# Nanobody design against an Apple domain-containing protein

The target is an Apple domain-containing protein from unclassified Leptolyngbyaceae.

Target sequence, possibly one domain of the protein: MAILSFSLLATANPSFVIEFRTDRAGMDYNRFTVNSMEECLNACQRDSQCQAFTYVSPGYQPPDLNNQSPICWLKDGVPSAARRTGMISGVRQ

Starting nanobody, numbered sequentially along the chain: QVQLQESGGGLVQAGGSLRLSCAASGSISSFDAMGWYRQAPGKQREFVAISFEDLKHYAGSVKGRFTISRDNAKNTVYLQMNSLEPEDTAVYYCNVQKGLKNYWGQGTQVTVSA

This is the structural model for those sequences.
């Protein structure tokens, strides 16, 4: 039982709703390259301050659209949604 | 606007297989993404598998065991679940996305006995 609270918190983490072709610009507190949308989701899930993420496919990061690897943006709030090709957002429930 | 009907859930022994189906009806005839989430007892709902255009995304815990597919003529998404484990026990929810909106089914129970 000594680790019960930690185990319960880890296994009970909120799920994310995945939003295809969607940007949620702003409220960023971190960014880094990833290999998949799942890596971005997992990074947000493991960080308690993260309330949303936006995953940007290779070639879709504004303004120059030249990122070779996907970029993960972690957000400490939930910005407004906007339709955007090449982006996947997720919102903690 | 959209009604989602899940089917194919049930009780199965560990190692077994099930195939879930979700048929969409209503005023929307095509969707950007169709997929599945699940909610196990005492846990939050989590993403399982989503089909978006020609791409398929899977949660790490099901990759290699579950396969998502769509029949766009029937507006139906399927989840073939193989090598089922007790940890796969959950209510499985169909989800579809059109534009910025998400629509959810009512869920179908999958129970995997040891």
């Amino acid at each position: 039982m000594a680790i019960l609270s930690f185990s319960l918190l880890a296994t009970a983490n909120p799920s994310f709703v995945i939003e295809f072709r969607t940007d949620r610009a702003g409220m960023d507190y971190n960014r880094f390259t990833v290999n998949s949308m799942e890596e971005c989701l997992n990074a947000c899930q493991r960080d308690s301050q993260c309330q949303a993420f936006t995953y940007v496919s290779p070639g879709y990061q504004p303004p120059d659209l030249n990122n070779q690897s996907p970029i993960c943006w972690l957000k400490d709030g939930v910005p407004s949604a906007a339709r955007r090709t090449g982006m996947i957002s997720g919102v903690r429930q | 606007q959209v009604q989602l009907q899940e089917s194919g859930g049930g009780l199965v022994q560990a190692g077994g297989s099930l195939r879930l189906s979700c048929a969409a009806s209503g005023s929307i005839s095509s969707f950007d993404a169709m997929g599945w989430y699940r909610q196990a007892p005492g846990k939050q709902r989590e993403f399982v598998a989503i089909s978006f255009e020609d791409l398929k995304h899977y949660a790490g815990s099901v990759k290699g065991r579950f396969t998502i597919s769509r029949d766009n003529a029937k507006n139906t998404v399927y989840l073939q679940m193989n090598s089922l484990e007790p940890e796969d026990t959950a209510v499985y929810y169909c989800n579809v996305q059109k534009g910025l909106k998400n629509y959810w089914g009512q869920g179908t129970q999958v129970t995997v006995s040891a």

All structures and binding effects here are computed, and however plausible, none has been measured.

Round 1. Q97T, in the binder's CDR3, is predicted to bind far worse than the starting design, which remains the reference. Q97 lies against target E19 and F20 and hydrogen bonds to the F20 backbone. Threonine is polar too, but shorter and branched near the main chain, so it probably cannot reach that partner. The variant has no reliable modelled placement, so its own contacts are unknown.

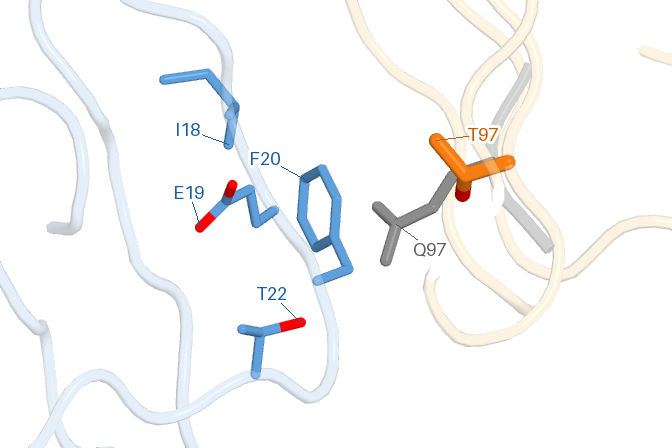
Q97T overlaid on the earlier design's pose near target E19, F20 and T22, with the old side chain gray, the new one orange and target residues blue. These views use one predicted model apiece and draw its polar contacts as dashes; the text counts only contacts that most of the models share.

Round 2. Together, I50V, F52I and A59R in CDR2 and Q97F in CDR3 are far inferior by the score. In the reference, binder I50 touches target I18 and F20, binder F52 touches target F20 and R21, and binder A59 has no lasting contact. Three side chains around target F20 change at once, and phenylalanine cannot supply the glutamine's hydrogen bond. The pose is uncertain, and no single mutation can be blamed.

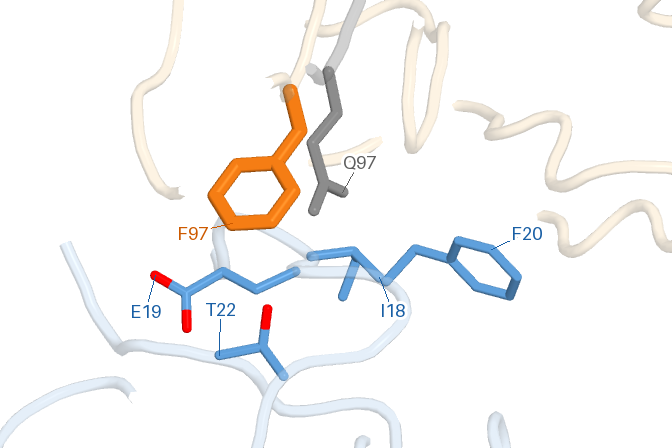
Q97F shown with target I18, E19, F20 and T22.

Round 3. With A59H and L100Y, the nanobody is predicted to bind far worse. Binder L100, in CDR3, normally rests on target A81 and R83, whereas A59 makes no consistent contact. A tyrosine ring may be too bulky for the leucine's site, but the complex is too uncertain to show this or to rule out the histidine.

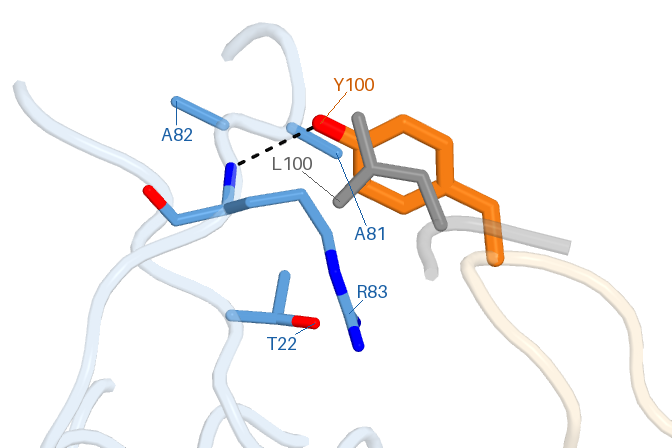
L100Y shown with target A81, A82 and R83.

Round 4. F52R with G99S is inferior by the score. The first mutation replaces a ring lying on target F20 and R21 with a positive side chain, which that arginine could repel. The second adds a side chain to a CDR3 glycine that only grazes target R83. No dependable pose emerges to separate their effects.

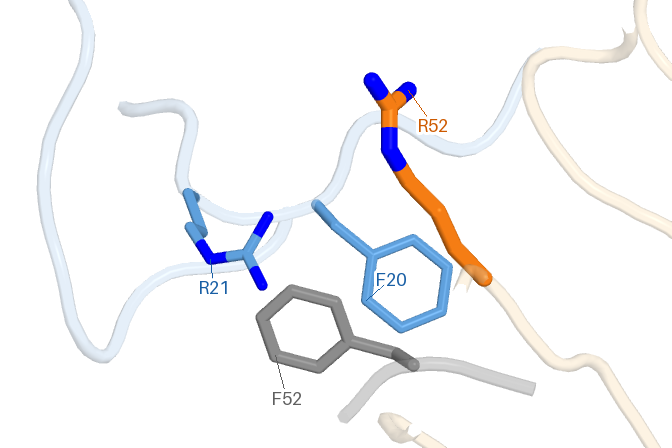
F52R beside target F20 and R21.

Round 5. Q97Y is predicted to bind worse. Tyrosine can donate a hydrogen bond, but from the far end of a rigid ring, probably in the wrong place to engage the target F20 backbone as glutamine does. This is an inference from the old contacts, since the variant cannot be placed with confidence.

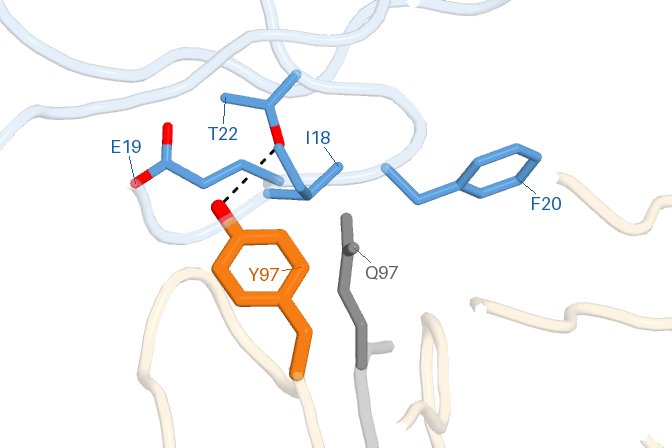
Q97Y near target E19, F20 and T22.

Round 6. Q97R is far inferior by the score, and its placement is also unresolved. Arginine might seem a natural partner for target E19, but it is longer than glutamine and ends in a broader, charged group. The substitutions so far suggest that this site depends on the reach and geometry of the glutamine amide.

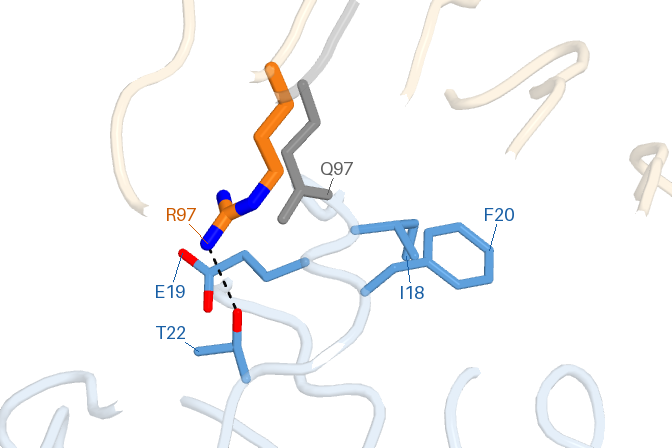
Q97R near target E19, F20 and T22.

Round 7. The CDR3 pair G99A and L100E is predicted to bind far worse. Glutamate could in principle pair with target R83, but it gives up leucine's nonpolar contact with target A81 and R83. Alanine may also restrict a loop shape that glycine allows. Without a trustworthy pose, either explanation remains possible.

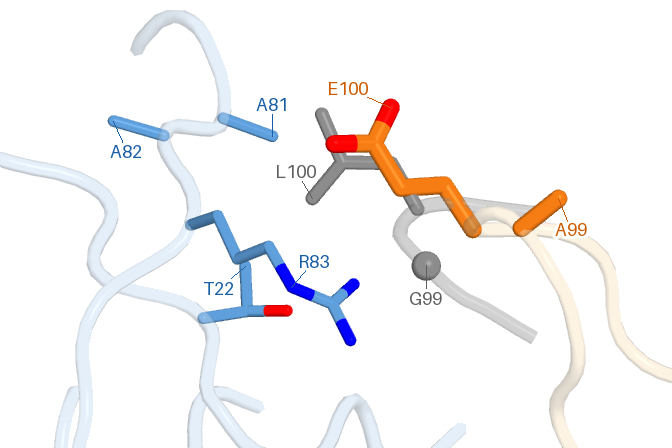
L100E and G99A shown with target A81, A82 and R83.

Round 8. On its own, F52R is far inferior by the score, again with no settled pose. The serine of round 4 is therefore not needed for a predicted loss. Removing the ring from target F20 while placing a positive charge near target R21 is a plausible cause.

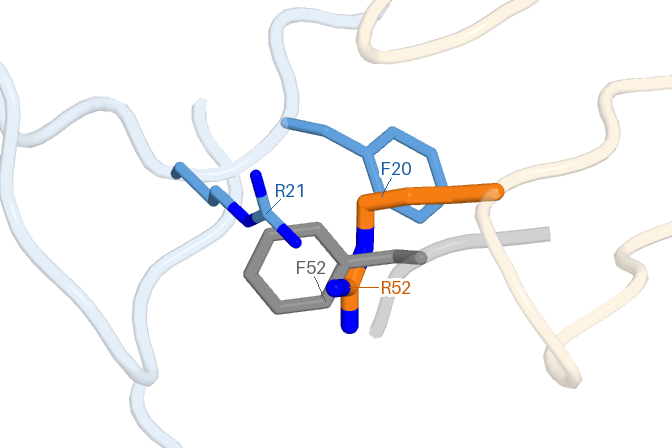
The single mutation F52R beside target F20 and R21.

Round 9. N102L, in CDR3, is predicted to bind better and becomes the reference. The asparagine brushes target V17 and I18, and the leucine keeps those light contacts while also reaching target E19. A nonpolar side chain may suit the edge of this partly hydrophobic strand, although so small a change in contacts does not fully explain the gain.

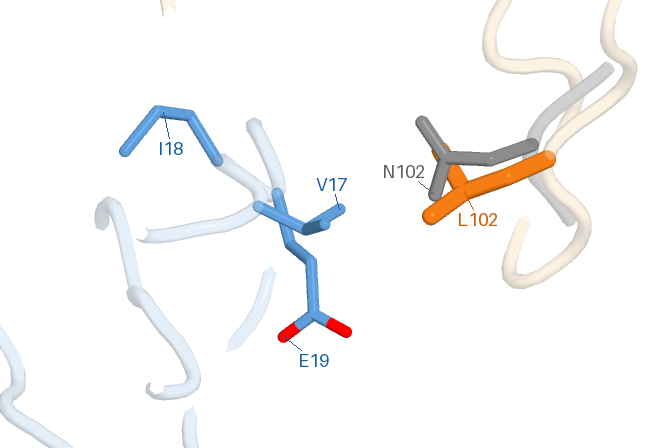
N102L alongside target V17, I18 and E19.

Round 10. Adding H57L and L100I gives a design that is superior by the score, and both carry forward. In CDR2, H57 touches target F20 and M37 and hydrogen bonds to target E38, whereas L57 retains only the F20 contact. Binder I100 covers target A81, A82 and R83, just as the leucine does in the preceding reference. Binder R45 also loses its backbone hydrogen bond to target S15. These contacts do not account for the improvement, and neither mutation is tested alone.

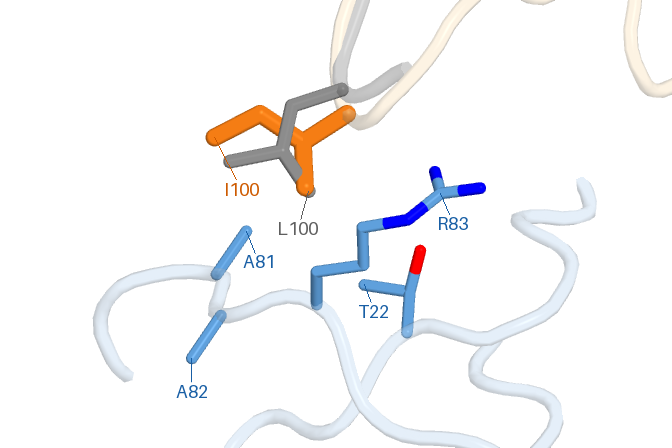
L100I against target A81, A82 and R83.

Round 11. F52N is predicted to bind worse than the new reference. Asparagine still touches target F20 but loses the ring's contact with target R21. Elsewhere, binder D32 gains a backbone hydrogen bond to target R21, and binder L55 comes to rest on target F20. In this background, these additions apparently do not make up for the missing aromatic surface.

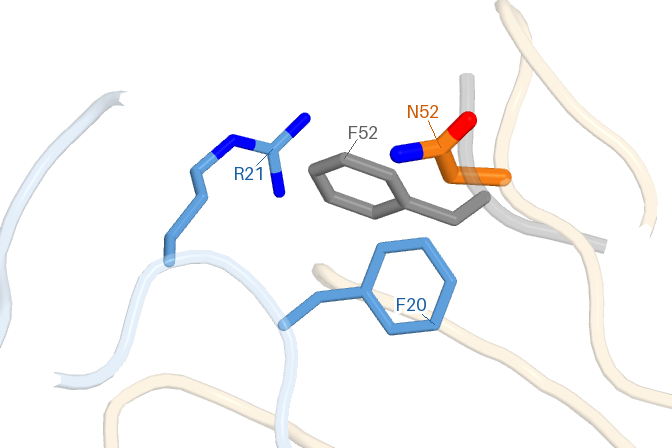
F52N beside target F20 and R21.

Round 12. The combination of M34L, L57V, Y58A and I100L is far inferior by the score. The shorter V57 loses its contact with target F20, while A58 makes only a glancing new one with target E38. Binder position 34, in CDR1, has no regular target contact before or after, and the restored L100 touches the same residues as isoleucine. The loss at F20 may matter, but changes to M34 and Y58 could also disturb the nanobody's own packing.

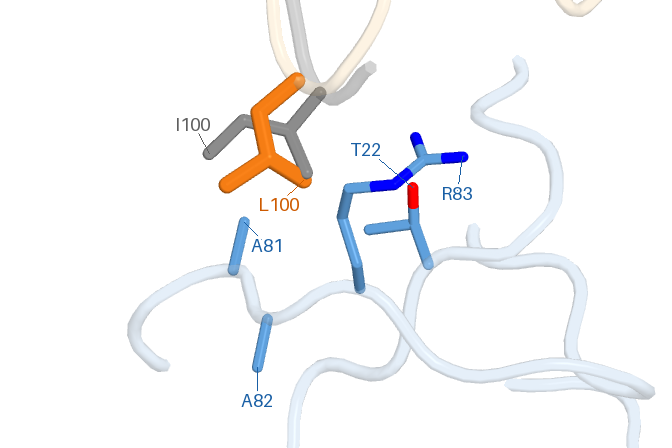
I100L near target A81, A82 and R83, with the old binder overlaid on the new pose.

Round 13. F52V is predicted to bind worse. Like asparagine, valine keeps the contact with target F20 and gives up the one with target R21. Since a polar and a nonpolar replacement both fall short, the likely issue in this background is having too little side chain to cover the arginine.

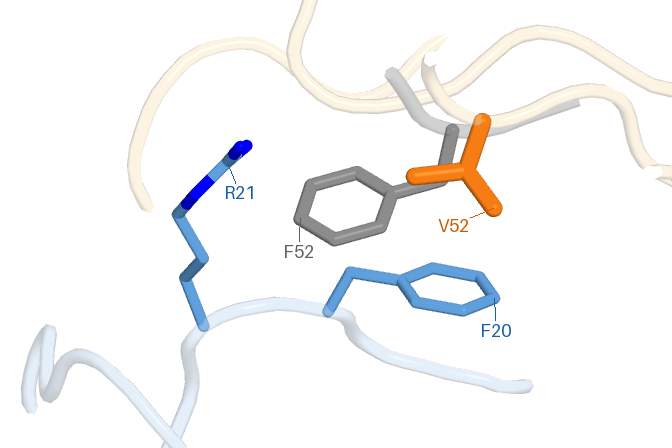
F52V beside target F20 and R21.

Round 14. D32Y and A33G in CDR1, with I50V and F52N in CDR2, are predicted to bind better, and all four enter the reference. Binder D32 forms salt bridges with target R21 and R83. The tyrosine instead lies against both arginines and target F20, and hydrogen bonds to R83. G33 has a lighter contact with target F20 than alanine, V50 still touches target I18 and F20, and N52 again keeps F20 but not R21.

Binder L57 also shifts from target F20 to E38, and framework F47 gains a backbone-to-backbone hydrogen bond with target P14. F52N is unfavorable alone, so its context matters. One reading is that Y32 takes over the covering of target R21 while the smaller neighbors make room, but the gain can only be assigned to the set.

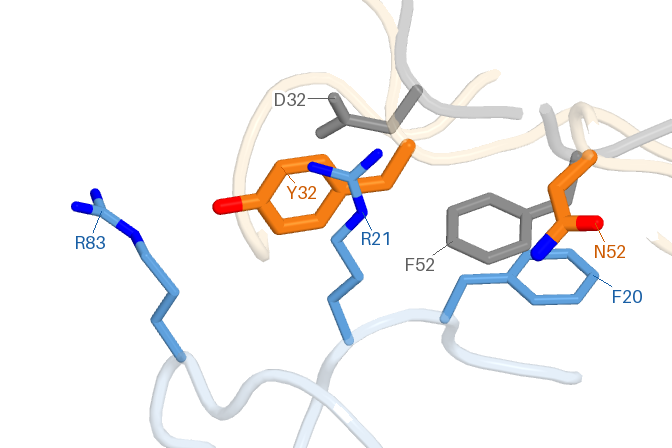
D32Y and F52N around target F20, R21 and R83.

Round 15. Y32F with G33T is far inferior by the score, and the nanobody adopts a different pose. Binder F32 lacks the hydroxyl and keeps none of the tyrosine's contacts with target F20, R21 and R83, while T33 only skims target I18 and F20. The missing hydrogen bond, crowding from a branched residue in place of glycine, or both could drive the shift.

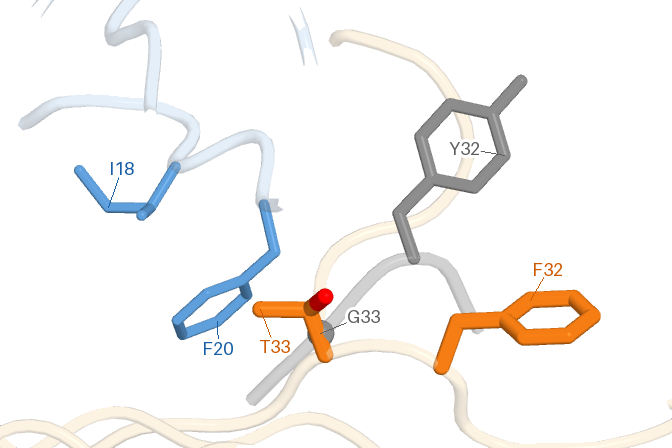
Y32F and G33T near target I18 and F20, with the old binder overlaid on the new pose.

Round 16. With L57F and the CDR3 mutation N95T, the design is predicted to bind worse. The ring keeps leucine's contacts with target M37 and E38 and adds target F20 and I88, while T95 loses a faint contact with target V17. Elsewhere, binder E53 loses its salt bridge to target R21, binder Q44 its hydrogen bond to the target Q93 backbone, and binder F47 its packing against target P14. More local contact seems to come at the expense of the wider fit, though either mutation could be responsible.

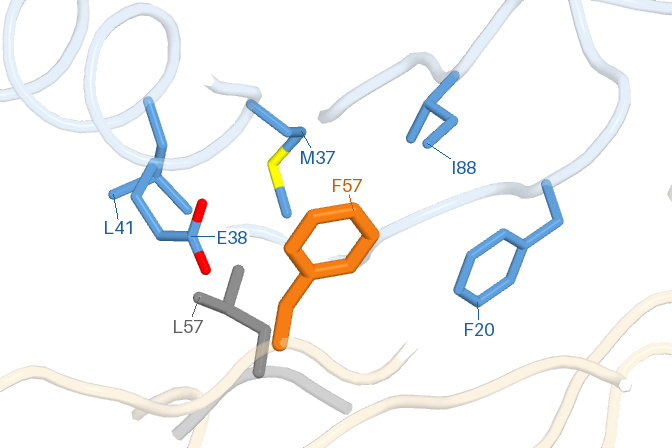
L57F among target F20, M37, E38 and I88.

Round 17. Y32W with Q97M is far inferior by the score. Tryptophan stays against target R21 and R83 but loses the F20 contact and the hydrogen bond to R83. Methionine still lies on target E19 and F20, but lacks the hydrogen bonds that Q97 makes in this reference to the F20 backbone and to target T22. Binder Q44 also loses its bond to target Q93. Much of the packing survives, which points to the lost polar interactions as a likely cause.

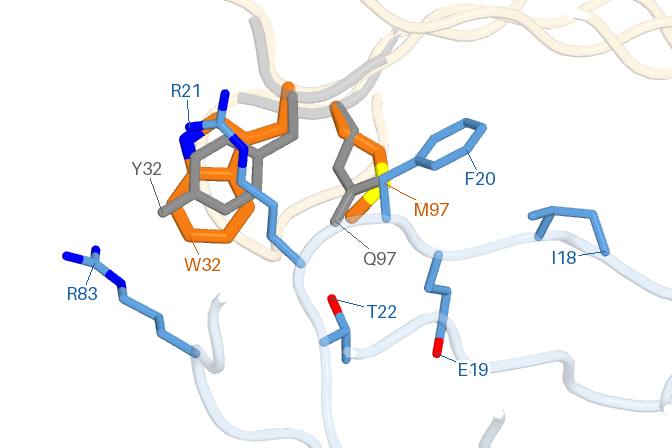
Q97M and Y32W with target E19, F20, R21, T22 and R83.

Round 18. Combining Y32F, Y58S, I100P and L102S yields a design predicted to bind far worse. This time F32 retains the contacts with target F20, R21 and R83, losing only the hydrogen bond. P100 no longer holds target A81, A82 and R83, S102 drops the light contacts with target V17, I18 and E19, and S58 drops a marginal one with target E38. Stripping two nonpolar contacts from CDR3 is probably costly, and proline may reshape the loop, but the effects cannot be separated.

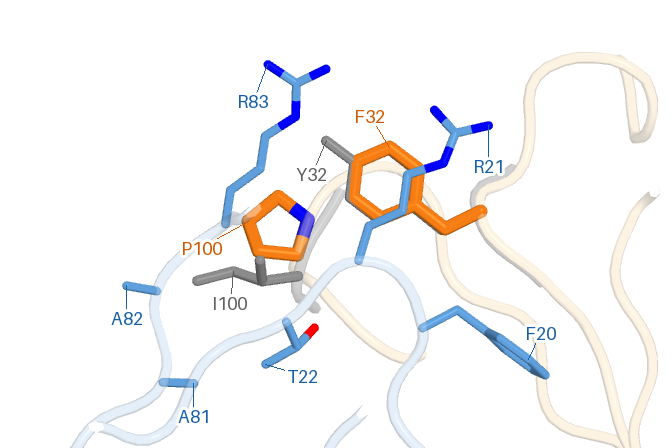
Y32F and I100P with target F20, R21, A81, A82 and R83.

Round 19. S51L, in CDR2, is about level with the reference by the score and is not carried forward. Serine and leucine both make only a passing contact with target F20, so the added bulk seems to contribute little. Binder L55 gains a contact with target F20, without a clear predicted benefit.

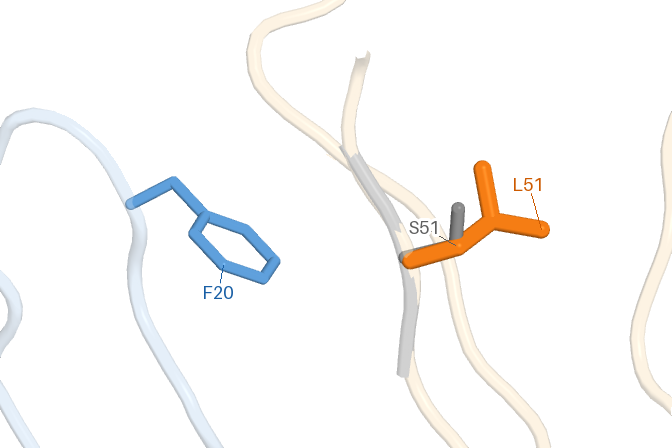
S51L near target F20.

The best design overall is the reference from round 14, carrying D32Y, A33G, I50V, F52N, H57L, L100I and N102L. It has a confidently modelled interface and is predicted to bind far better than the starting nanobody.

Final sequence: QVQLQESGGGLVQAGGSLRLSCAASGSISSFYGMGWYRQAPGKQREFVAVSNEDLKLYAGSVKGRFTISRDNAKNTVYLQMNSLEPEDTAVYYCNVQKGIKLYWGQGTQVTVSA

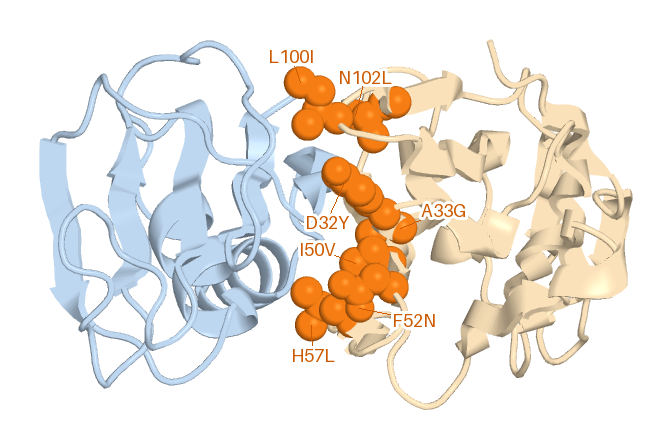
The final complex, with the target pale blue, the binder pale orange and side chains that differ from the start as orange spheres.

The predictions favor a binder that surrounds target F20 and hydrogen bonds to the strand that carries it. Glutamine at binder position 97 bonds to the F20 backbone and to target T22, and every design that replaces it is predicted to bind worse. Binder V50 and N52 pack on F20, while framework Y37 and W104 cover target V17, with Y37 also bonding to the target I18 backbone.

Around target R21 and R83, the favored arrangement is a hydroxyl-bearing ring at binder position 32, small neighbors at 33, 50 and 52, and the acidic E53 paired with R21. The predictions also favor branched nonpolar side chains at binder 100, against target A81, A82 and R83, and at 102, beside target V17 to E19. Binder L57 meets target M37 and E38. Further modelled contacts, not probed by substitution, join binder E46 and S61 to target N13, F47 to target P14, K63 to target E38 and Q44 to target Q93.

The predictions argue against replacing binder Q97, placing arginine at 52, or shrinking F52 without accompanying changes. Designs with phenylalanine or tryptophan in place of Y32, or with tyrosine, glutamate or proline at 100, also fare poorly, although each carries other mutations. Extra bulk that adds local contacts is not favored when the design loses polar interactions elsewhere.